Reading a Minibinder Interface: Questions and Predictions

The target is the Protein Lines N-terminal domain-containing protein from the sea squirt Ciona intestinalis, possibly only one domain of it. Every structure and binding effect here is computed; none has been measured in a laboratory.

Target sequence: MTASECIDLINSCLRASAIICCACPSDINTCISQDRHILSLLFPFPKMSTILSKMLDLFMEQDDGLMEFLLLHLQTFIKCVQFKIYLFDPHEAFISLQIKLSFDFSVLLDWLMSNETDFLLYFVKYLKYLQTSPERFCDSCKIMGHVKHQVLNELANLKLRIAKLHMKELFPYNPQPLIKNLENVIKLTRL

The binder is a 65-residue helical minibinder, and its starting version is the first baseline. Each round tests one substitution against the current baseline, and a substitution is kept only if the round says so.

Starting binder sequence: MILNGVRISERDARRAVAFLESFGVDPARAERIVAFLSSPEYERLLIEHYGAEWLERQRRRARRR

Computed backbone of the complex, before any changes:
């Protein structure tokens, strides 16, 4: 299979899972048995770290596919926890991505400025998710190689660069909500 | 290949199953996933949630890849 075909298959699995989680009434256990079966098959893996690395290697070739994956995964995780169906933690996805990028904030900046609405939507949703339980983020940084300092420096540099571009009227939209979420994350995780 | 409720060839189904197996998915589960993703039931769900126009756009984009 080509890299594009592989990305489409993975994102199709995630999209199907998200639809099932969103569309089901308050008691998903009484919903369509096939839909529940598909959802439980896709995400029962405690070994997601090896799968995540393979997925990110594929996705780094196609930015639109990567951004769709990141958003779908985050949305599906939040809903699937209600049903005791566990995906790999959104912190693992985010931190693994930063490791793959060598903590280079300029890549995130390029994605934010290139009108990639999926990445902006993902990134804001992820920063809000992080703020709900910052200790889980710090624990994930510890487990994944004690990278908290590198991630926080990346986010701080990104914030400063976005603010500078905004002051020069070179940023393509109003970044104030994004800057505020970055500030909150940095404050909450500084400990 | 297009996995948005469109039937796919047996060859493409085997290729998709083999890929899911490489991610640690059990072969029987992988077959059920691929069958579901290429089924009229999934097409109906996509139309219900995103609309037929959205689905047609996704199918056009997938064909260009």
């Amino acid at each position: 299979m080509t890299a594009s075909e592989c990305i489409d298959l993975i994102n199709s699995c995630l999209r199907a899972s998200a639809i099932i989680c969103c569309a089901c009434p308050s008691d998903i256990n009484t919903c369509i048995s096939q839909d529940r079966h598909i959802l439980s098959l896709l995400f029962p893996f405690p070994k997601m770290s090896t799968i995540l690395s393979k997925m990110l290697d594929l996705f780094m070739e196609q930015d639109d596919g990567l951004m769709e994956f990141l958003l779908l995964h985050l949305q599906t995780f939040i809903k699937c926890v209600q049903f005791k169906i566990y995906l790999f933690d959104p912190h693992e996805a985010f931190i693994s991505l930063q490791i793959k990028l060598s903590f280079d904030f300029s890549v995130l900046l390029d994605w934010l400025m290139s009108n990639e609405t999926d990445f902006l939507l993902y990134f804001v949703k992820y920063l809000k998710y992080l703020q709900t339980s910052p200790e889980r983020f710090c624990d994930s940084c510890k487990i994944m190689g004690h990278v908290k300092h590198q991630v926080l420096n990346e986010l701080a540099n990104l914030k400063l660069r976005i603010a500078k571009l905004h002051m020069k009227e070179l940023f393509p939209y109003n970044p104030q909500p994004l800057i505020k979420n970055l500030e909150n994350v940095i404050k909450l995780t500084r400990l | 290949m297009i996995l948005n409720g469109v039937r796919i060839s047996e060859r493409d189904a085997r290729r998709a199953v083999a890929f899911l197996e490489s991610f640690g998915v059990d072969p029987a589960r992988a077959e059920r996933i691929v069958a579901f993703l290429s089924s009229p039931e999934y097409e109906r769900l996509l139309i219900e949630h995103y609309g037929a126009e959205w689905l047609e756009r996704q199918r056009r984009r997938a064909r260009r890849r």

In the starting model, the binder lies across several target helices and a nearby loop. Its first loop places M1 and L3 near the target's M1, E5, L9 and S12. In helix 1, the binder's F19 and F23 lie against a largely greasy surface that includes the target's C6, L9, I10, I51 and L58, while the binder's R15 forms a salt bridge with the target's E5. Helix 2 brings R29, I33, F36 and L37 to the target's I38, L41, L42, S12 and C13. Helix 3 sets Y42, L46, H49 and Y50 along the target's R15, A16 and I19. W54 in helix 4 rests on the target's R15, and R65 at the tail forms salt bridges with the target's D8 and D64.

Round 1. The substitution E41R replaces a negative side chain with a positive one in the binder's helix 3. How does this charge reversal affect binding?
Prediction: E41R is predicted to weaken binding greatly, so E41 stays in the baseline. The original E41 has no steady contact with the target, and the model finds no dependable placement for the variant. The contacts therefore do not explain the size of the drop.

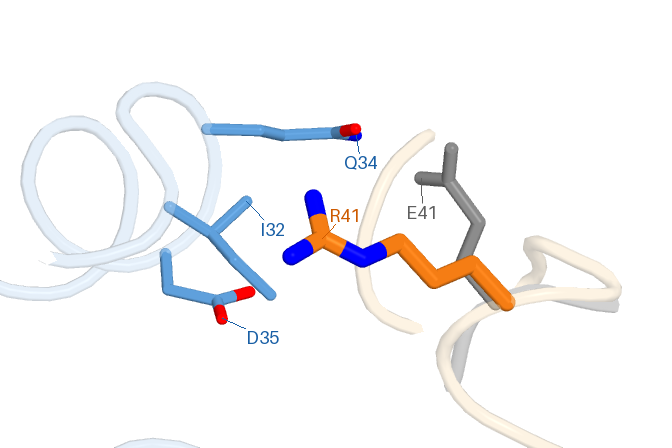
Close-up of E41R, with the old side chain in gray, the new one in orange and target residues I32, Q34 and D35 in blue, the variant laid onto the earlier design's pose. In every panel, a dashed line is a polar contact in that particular model; the description keeps to bonds found in a majority of the models.

Round 2. F23Y adds a hydroxyl group to an aromatic ring in helix 1. Can the interface accept it?
Prediction: The substitution is computed to be strongly unfavorable and is not kept. In the baseline, F23 packs against the target's I10, I51, K54, M55 and L58. With Y23 the modelled complex loses its reliable pose. A likely reason is that the added polar group suits this mostly greasy contact poorly.

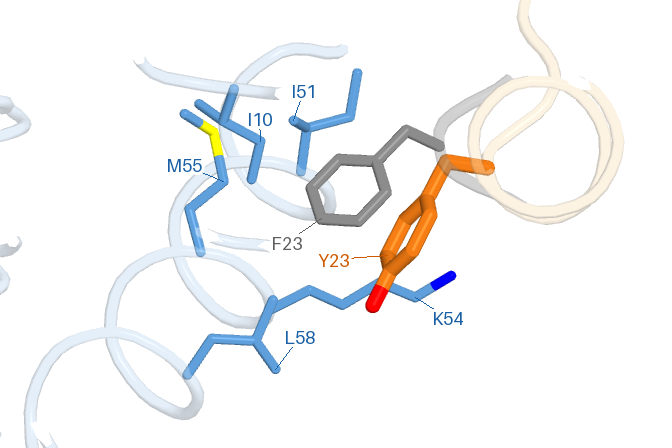
Close-up of F23Y with target residues I10, I51, K54, M55 and L58, the variant laid onto the earlier design's pose.

Round 3. F19H exchanges a greasy aromatic ring for a smaller, more polar one, also in helix 1. What follows?
Prediction: Computed binding goes down sharply, and F19 remains. This phenylalanine touches the target's M1, C6, L9, I10 and L58, whereas H19 leaves the model without a trustworthy arrangement. Histidine's polarity probably counts against it among these side chains.

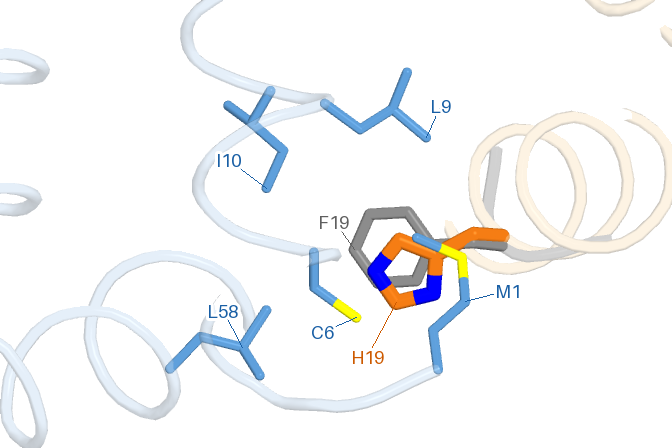
Close-up of F19H with target residues M1, C6, L9, I10 and L58, the variant laid onto the earlier design's pose.

Round 4. L45F puts a bulkier, aromatic side chain in helix 3. Does more greasy surface help?
Prediction: The variant scores far below the baseline, which keeps L45. That leucine makes only marginal contact with the target's I19, and no firm pose emerges for F45. The extra bulk may fit badly, but so slight a starting contact cannot account for the result by itself.

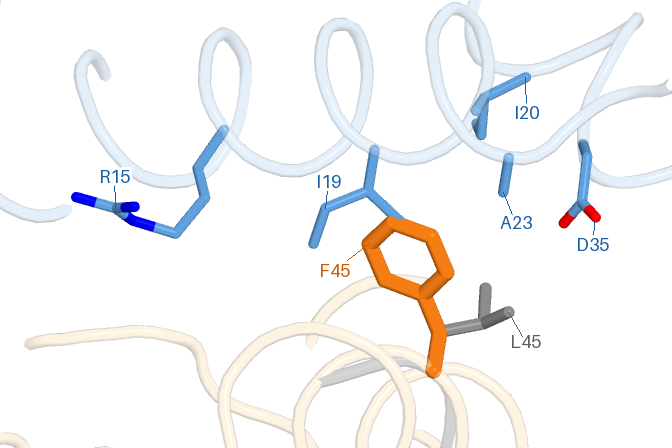
Close-up of L45F with target residues R15, I19, I20, A23 and D35, the variant laid onto the earlier design's pose.

Round 5. Q58K turns a neutral side chain in helix 4 into a positive one. Is the new charge useful?
Prediction: Q58K is predicted to strengthen binding, and K58 joins the baseline. Q58 had no steady target contact, while K58 forms a salt bridge with the target's E68. This attraction plausibly outweighs the nearby like charge of the target's R15. Elsewhere, the binder's L46 gains packing on that R15, and S22 loses its backbone hydrogen bond to the target's K54.

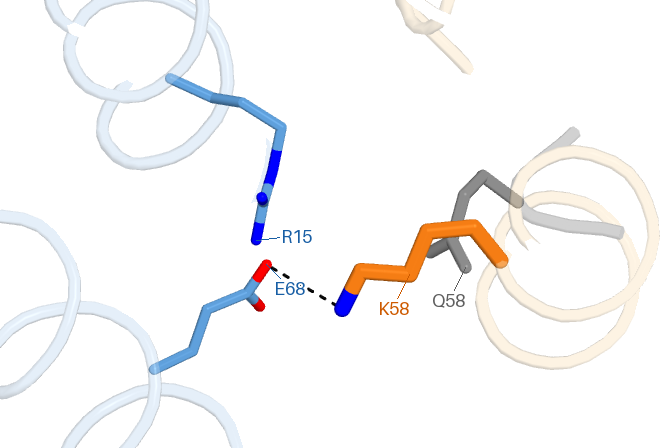
Close-up of Q58K with target residues R15 and E68.

Round 6. F19V trims the aromatic side chain of helix 1 to a small, branched, greasy one. Is greasiness enough at this position?
Prediction: The variant is predicted to bind far more weakly, so F19 is retained. In the current baseline, F19 covers the target's M1, C6, L9 and I10. The complex with V19 cannot be placed with confidence. Valine is still greasy, so its smaller size and missing ring are the likelier problem.

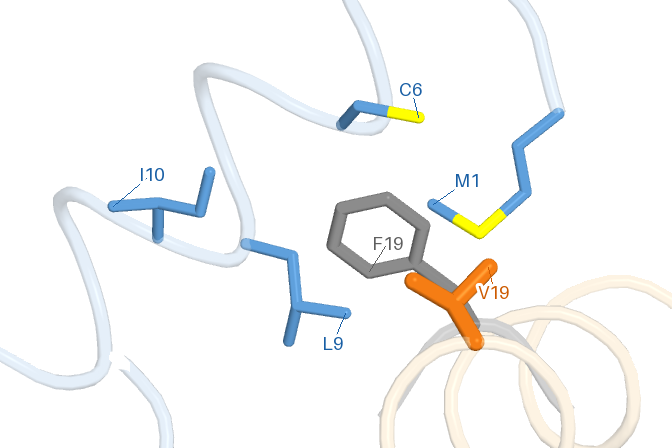
Close-up of F19V with target residues M1, C6, L9 and I10, the variant laid onto the earlier design's pose.

Round 7. F19A cuts the same side chain back to a single methyl group. How much does the interface depend on it?
Prediction: Heavily, by this model: F19A scores far below the baseline and is dropped. The phenylalanine's packing on the target's M1, C6, L9 and I10 gives way to an uncertain pose. Alanine is probably too small to fill the space left behind.

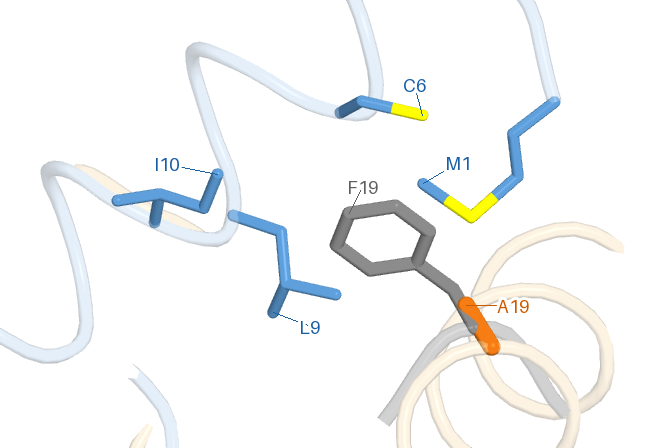
Close-up of F19A with target residues M1, C6, L9 and I10, the variant laid onto the earlier design's pose.

Round 8. F19Y keeps the ring and adds a hydroxyl group. Does saving the aromatic shape save the binding?
Prediction: No; the substitution is computed to be highly unfavorable, and the baseline is unchanged. F19 packs on the target's M1, C6, L9 and I10, but the model cannot settle Y19 into a reliable complex. Since the ring is still there, the added polar group is a reasonable suspect.

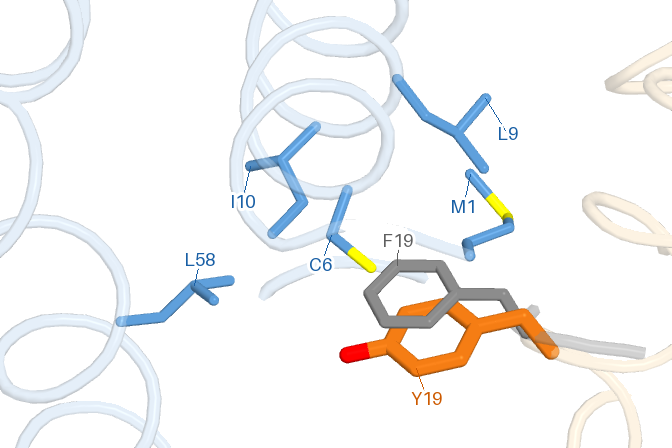
Close-up of F19Y with target residues M1, C6, L9, I10 and L58, the variant laid onto the earlier design's pose.

Round 9. L37N swaps a greasy side chain in helix 2 for a polar one of similar size. Is the trade tolerated?
Prediction: Computed binding falls by a large margin, and L37 stays. The leucine packs on the target's S12 and C13, while N37 yields no well-defined pose. Losing a greasy surface here is the probable cost, though one of its two neighbors, S12, is itself polar.

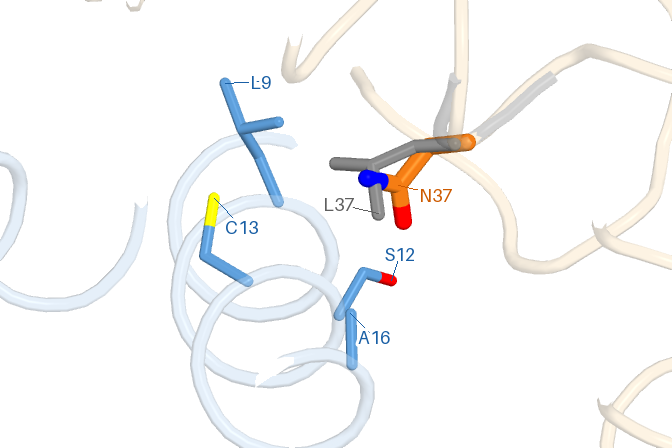
Close-up of L37N with target residues L9, S12, C13 and A16, the variant laid onto the earlier design's pose.

Round 10. E41R returns, this time in a baseline that carries K58. Does the same charge reversal behave as it did before?
Prediction: It does not: E41R now scores above the baseline, and R41 is carried forward. E41 had no steady target contact, but R41 forms a salt bridge with the target's D35, a sensible pairing of opposite charges. The binder's F23 also gains packing on T50, H49 gains packing on C22, and R29's side chain hydrogen-bonds to the backbone of L41, while L37 loses its contact with C13. Why the outcome differs from Round 1 is unclear; K58 is the only sequence difference between the two baselines, but the contacts show no direct link.

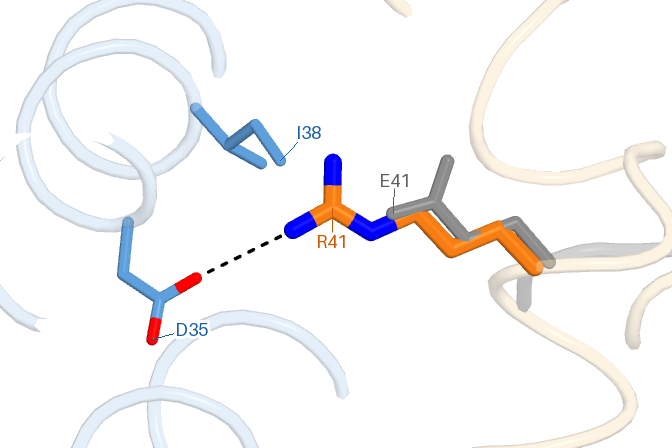
Close-up of E41R with target residues D35 and I38, the old binder laid onto the new pose.

Round 11. F23E places a negative charge where helix 1 has an aromatic ring. What does the charge do?
Prediction: F23E is predicted to weaken binding severely and is rejected. F23 now packs on the target's F45, T50, I51 and K54 and shares a backbone hydrogen bond with K47. With E23, no pose can be relied on. Even with the target's positive K54 close by, a charged side chain probably cannot replace the greasy ring.

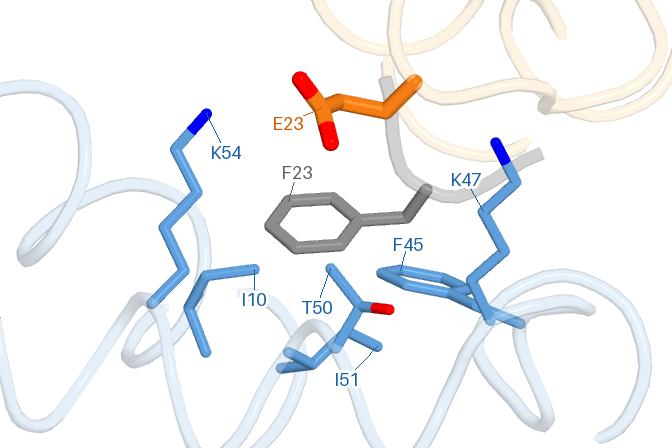
Close-up of F23E with target residues I10, F45, K47, T50, I51 and K54, the variant laid onto the earlier design's pose.

Round 12. F23R tries a long, positive side chain at the same position. Can its reach make up for the lost ring?
Prediction: The variant is predicted to bind much more weakly, so F23 remains. Here the model does show a pose, but a shifted one. R23's side chain hydrogen-bonds to the backbone of the target's L41 and L42 and packs on L42, replacing F23's contacts with F45, T50, I51 and K54. The new polar contacts seem not to repay that loss.

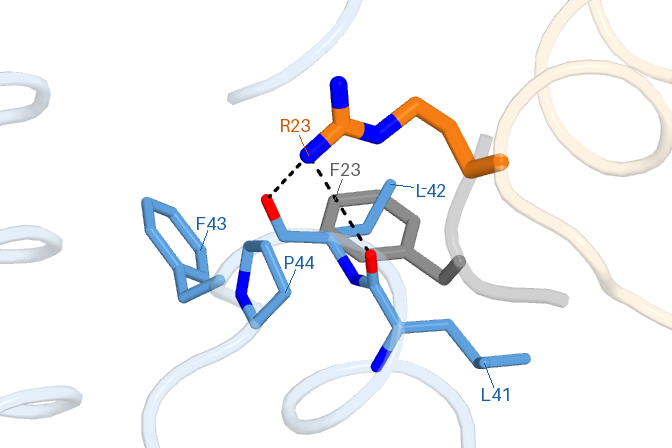
Close-up of F23R with target residues L41, L42, F43 and P44, the old binder laid onto the new pose.

Round 13. Y42I replaces an aromatic side chain in helix 3 with a smaller, branched, greasy one. Is the ring needed?
Prediction: Y42I is computed to be very unfavorable, leaving Y42 in place. The tyrosine packs on the target's A16; the isoleucine version has no dependable pose. The loss of size and aromatic surface may matter, but this single contact explains little of so large a drop.

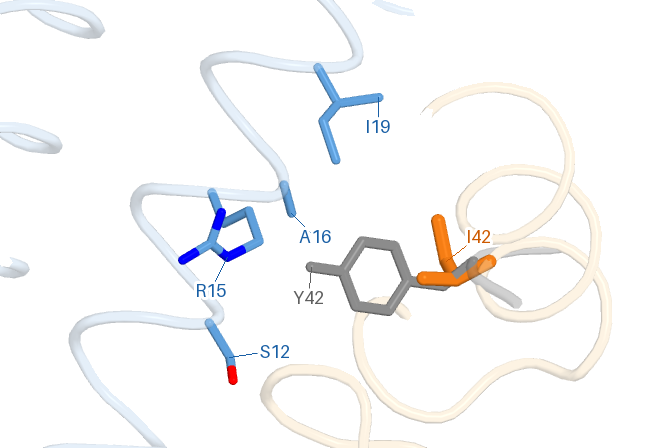
Close-up of Y42I with target residues S12, R15, A16 and I19, the variant laid onto the earlier design's pose.

Round 14. A16R extends a tiny side chain in helix 1 into a long, positive one. Is there room and a partner for it?
Prediction: Computed binding goes up, and R16 enters the baseline. A16 only grazed the target's M1 and L9, while R16 packs on both and forms a salt bridge with E5. That added charge pairing probably outweighs the contacts lost nearby, including the backbone hydrogen bond from the binder's M1 to E5.

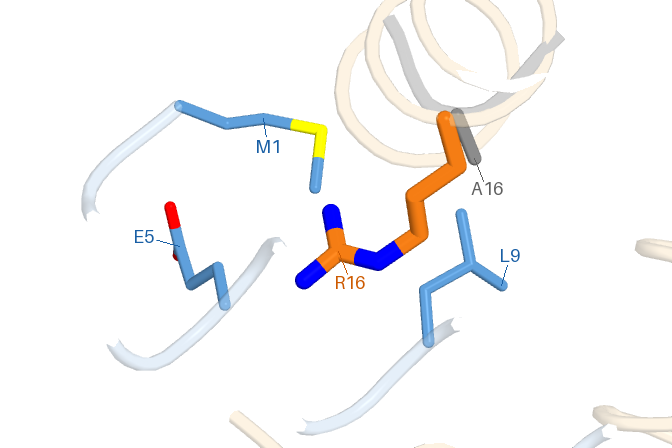
Close-up of A16R with target residues M1, E5 and L9.

Round 15. R29K keeps the positive charge in helix 2 but changes the group that bears it. Is charge alone sufficient?
Prediction: R29K scores below the baseline, a clear loss but not among the largest, and R29 stays. Both side chains pack on the target's L41, yet only arginine's hydrogen-bonds to the backbone of L41 and P44. Losing those bonds likely contributes. F23's backbone hydrogen bond with K47 disappears as well.

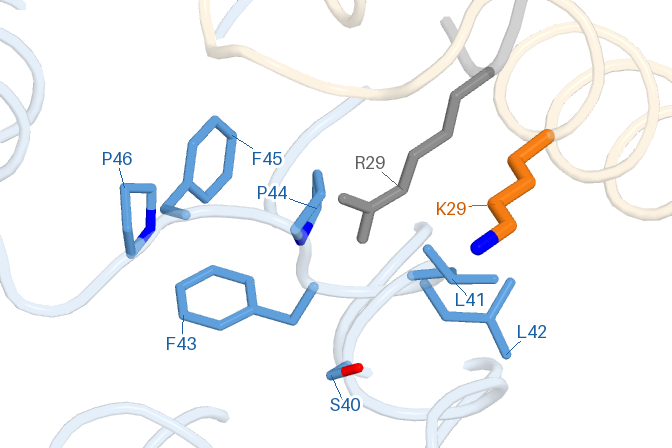
Close-up of R29K with target residues S40, L41, L42, F43, P44, F45 and P46.

Round 16. R41F replaces the positive side chain in helix 3 with a greasy aromatic one. Which does this spot prefer?
Prediction: The aromatic variant is predicted to bind far more weakly, so R41 is kept. F41 packs on the target's I38 but gives up the salt bridge with D35. The greasy contact appears a poor exchange for the charge pairing, although L3's backbone hydrogen bond to S12 is lost too.

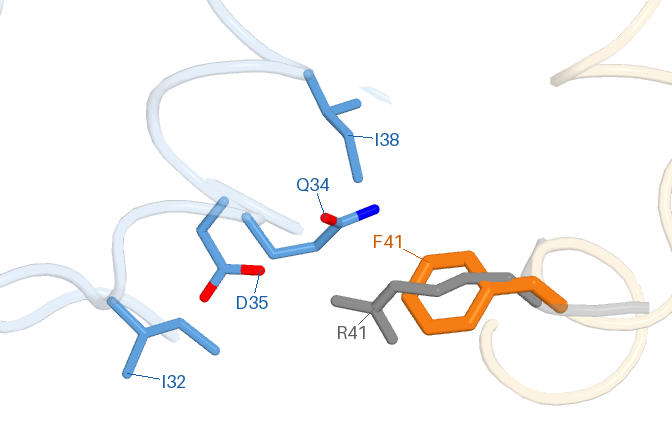
Close-up of R41F with target residues I32, Q34, D35 and I38.

Round 17. R15S shortens a positive side chain in helix 1 to a small, neutral, polar one. Does the interface miss the charge?
Prediction: Hardly at all: computed binding is essentially level with the baseline, and S15 is not adopted. R15 packs on the target's M1 and forms a salt bridge with E5; S15 keeps only the packing. R16 also pairs with E5 in the baseline, which may soften the loss.

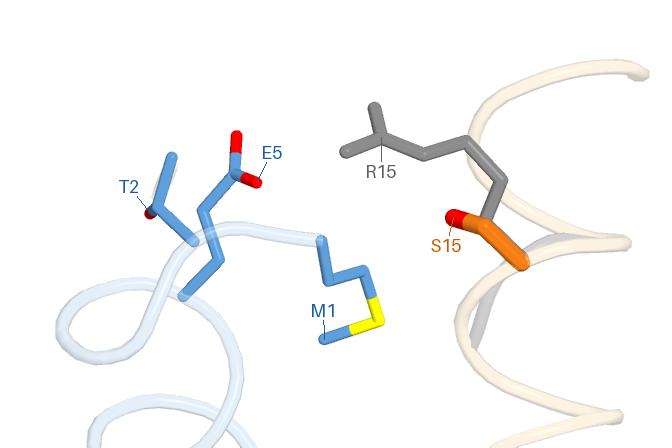
Close-up of R15S with target residues M1, T2 and E5.

The best design overall is the baseline left after Round 14. It carries Q58K, E41R and A16R, and is predicted to bind far more tightly than the starting binder.

Final binder sequence: MILNGVRISERDARRRVAFLESFGVDPARAERIVAFLSSPRYERLLIEHYGAEWLERKRRRARRR

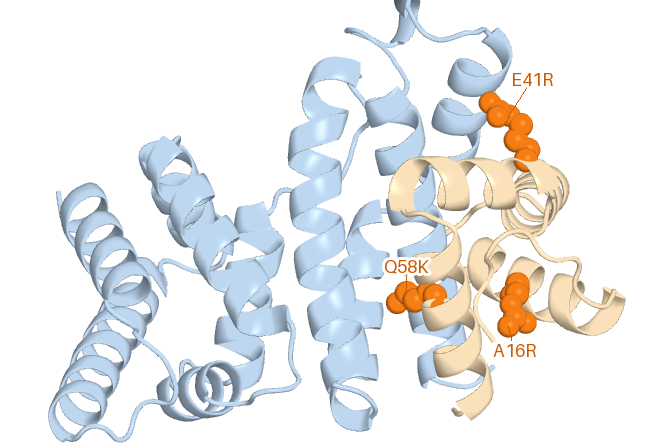
The whole final complex, with the target in pale blue, the binder in pale orange and the side chains that differ from the start shown as orange spheres.

What does this target want from a binder? Above all, the predictions favor phenylalanine at binder positions 19 and 23, facing the greasy surface around the target's L9, I10 and I51. At 19, histidine, valine, alanine and tyrosine all fare far worse; at 23, so do tyrosine, glutamate and arginine. A full-sized ring without added polarity fits all these results.

Leucine at 37 and tyrosine at 42 are also favored, though each was compared with only one alternative. At 45, leucine is preferred to the bulkier phenylalanine, for reasons the contacts leave open.

Around this greasy center, the predictions favor positive side chains that meet the target's acidic residues: R16 with E5, R41 with D35 and K58 with E68. The case for R41 is conditional, because the same substitution did badly before K58 was present. At 29, arginine is better than lysine, so the hydrogen bonds to the target's backbone may matter as well as the charge. Position 15 is more forgiving, at least while R16 is there.

The changes to avoid are polar or shortened side chains at 19, polar or charged ones at 23, and the loss of the charge at 41 once its salt bridge has formed.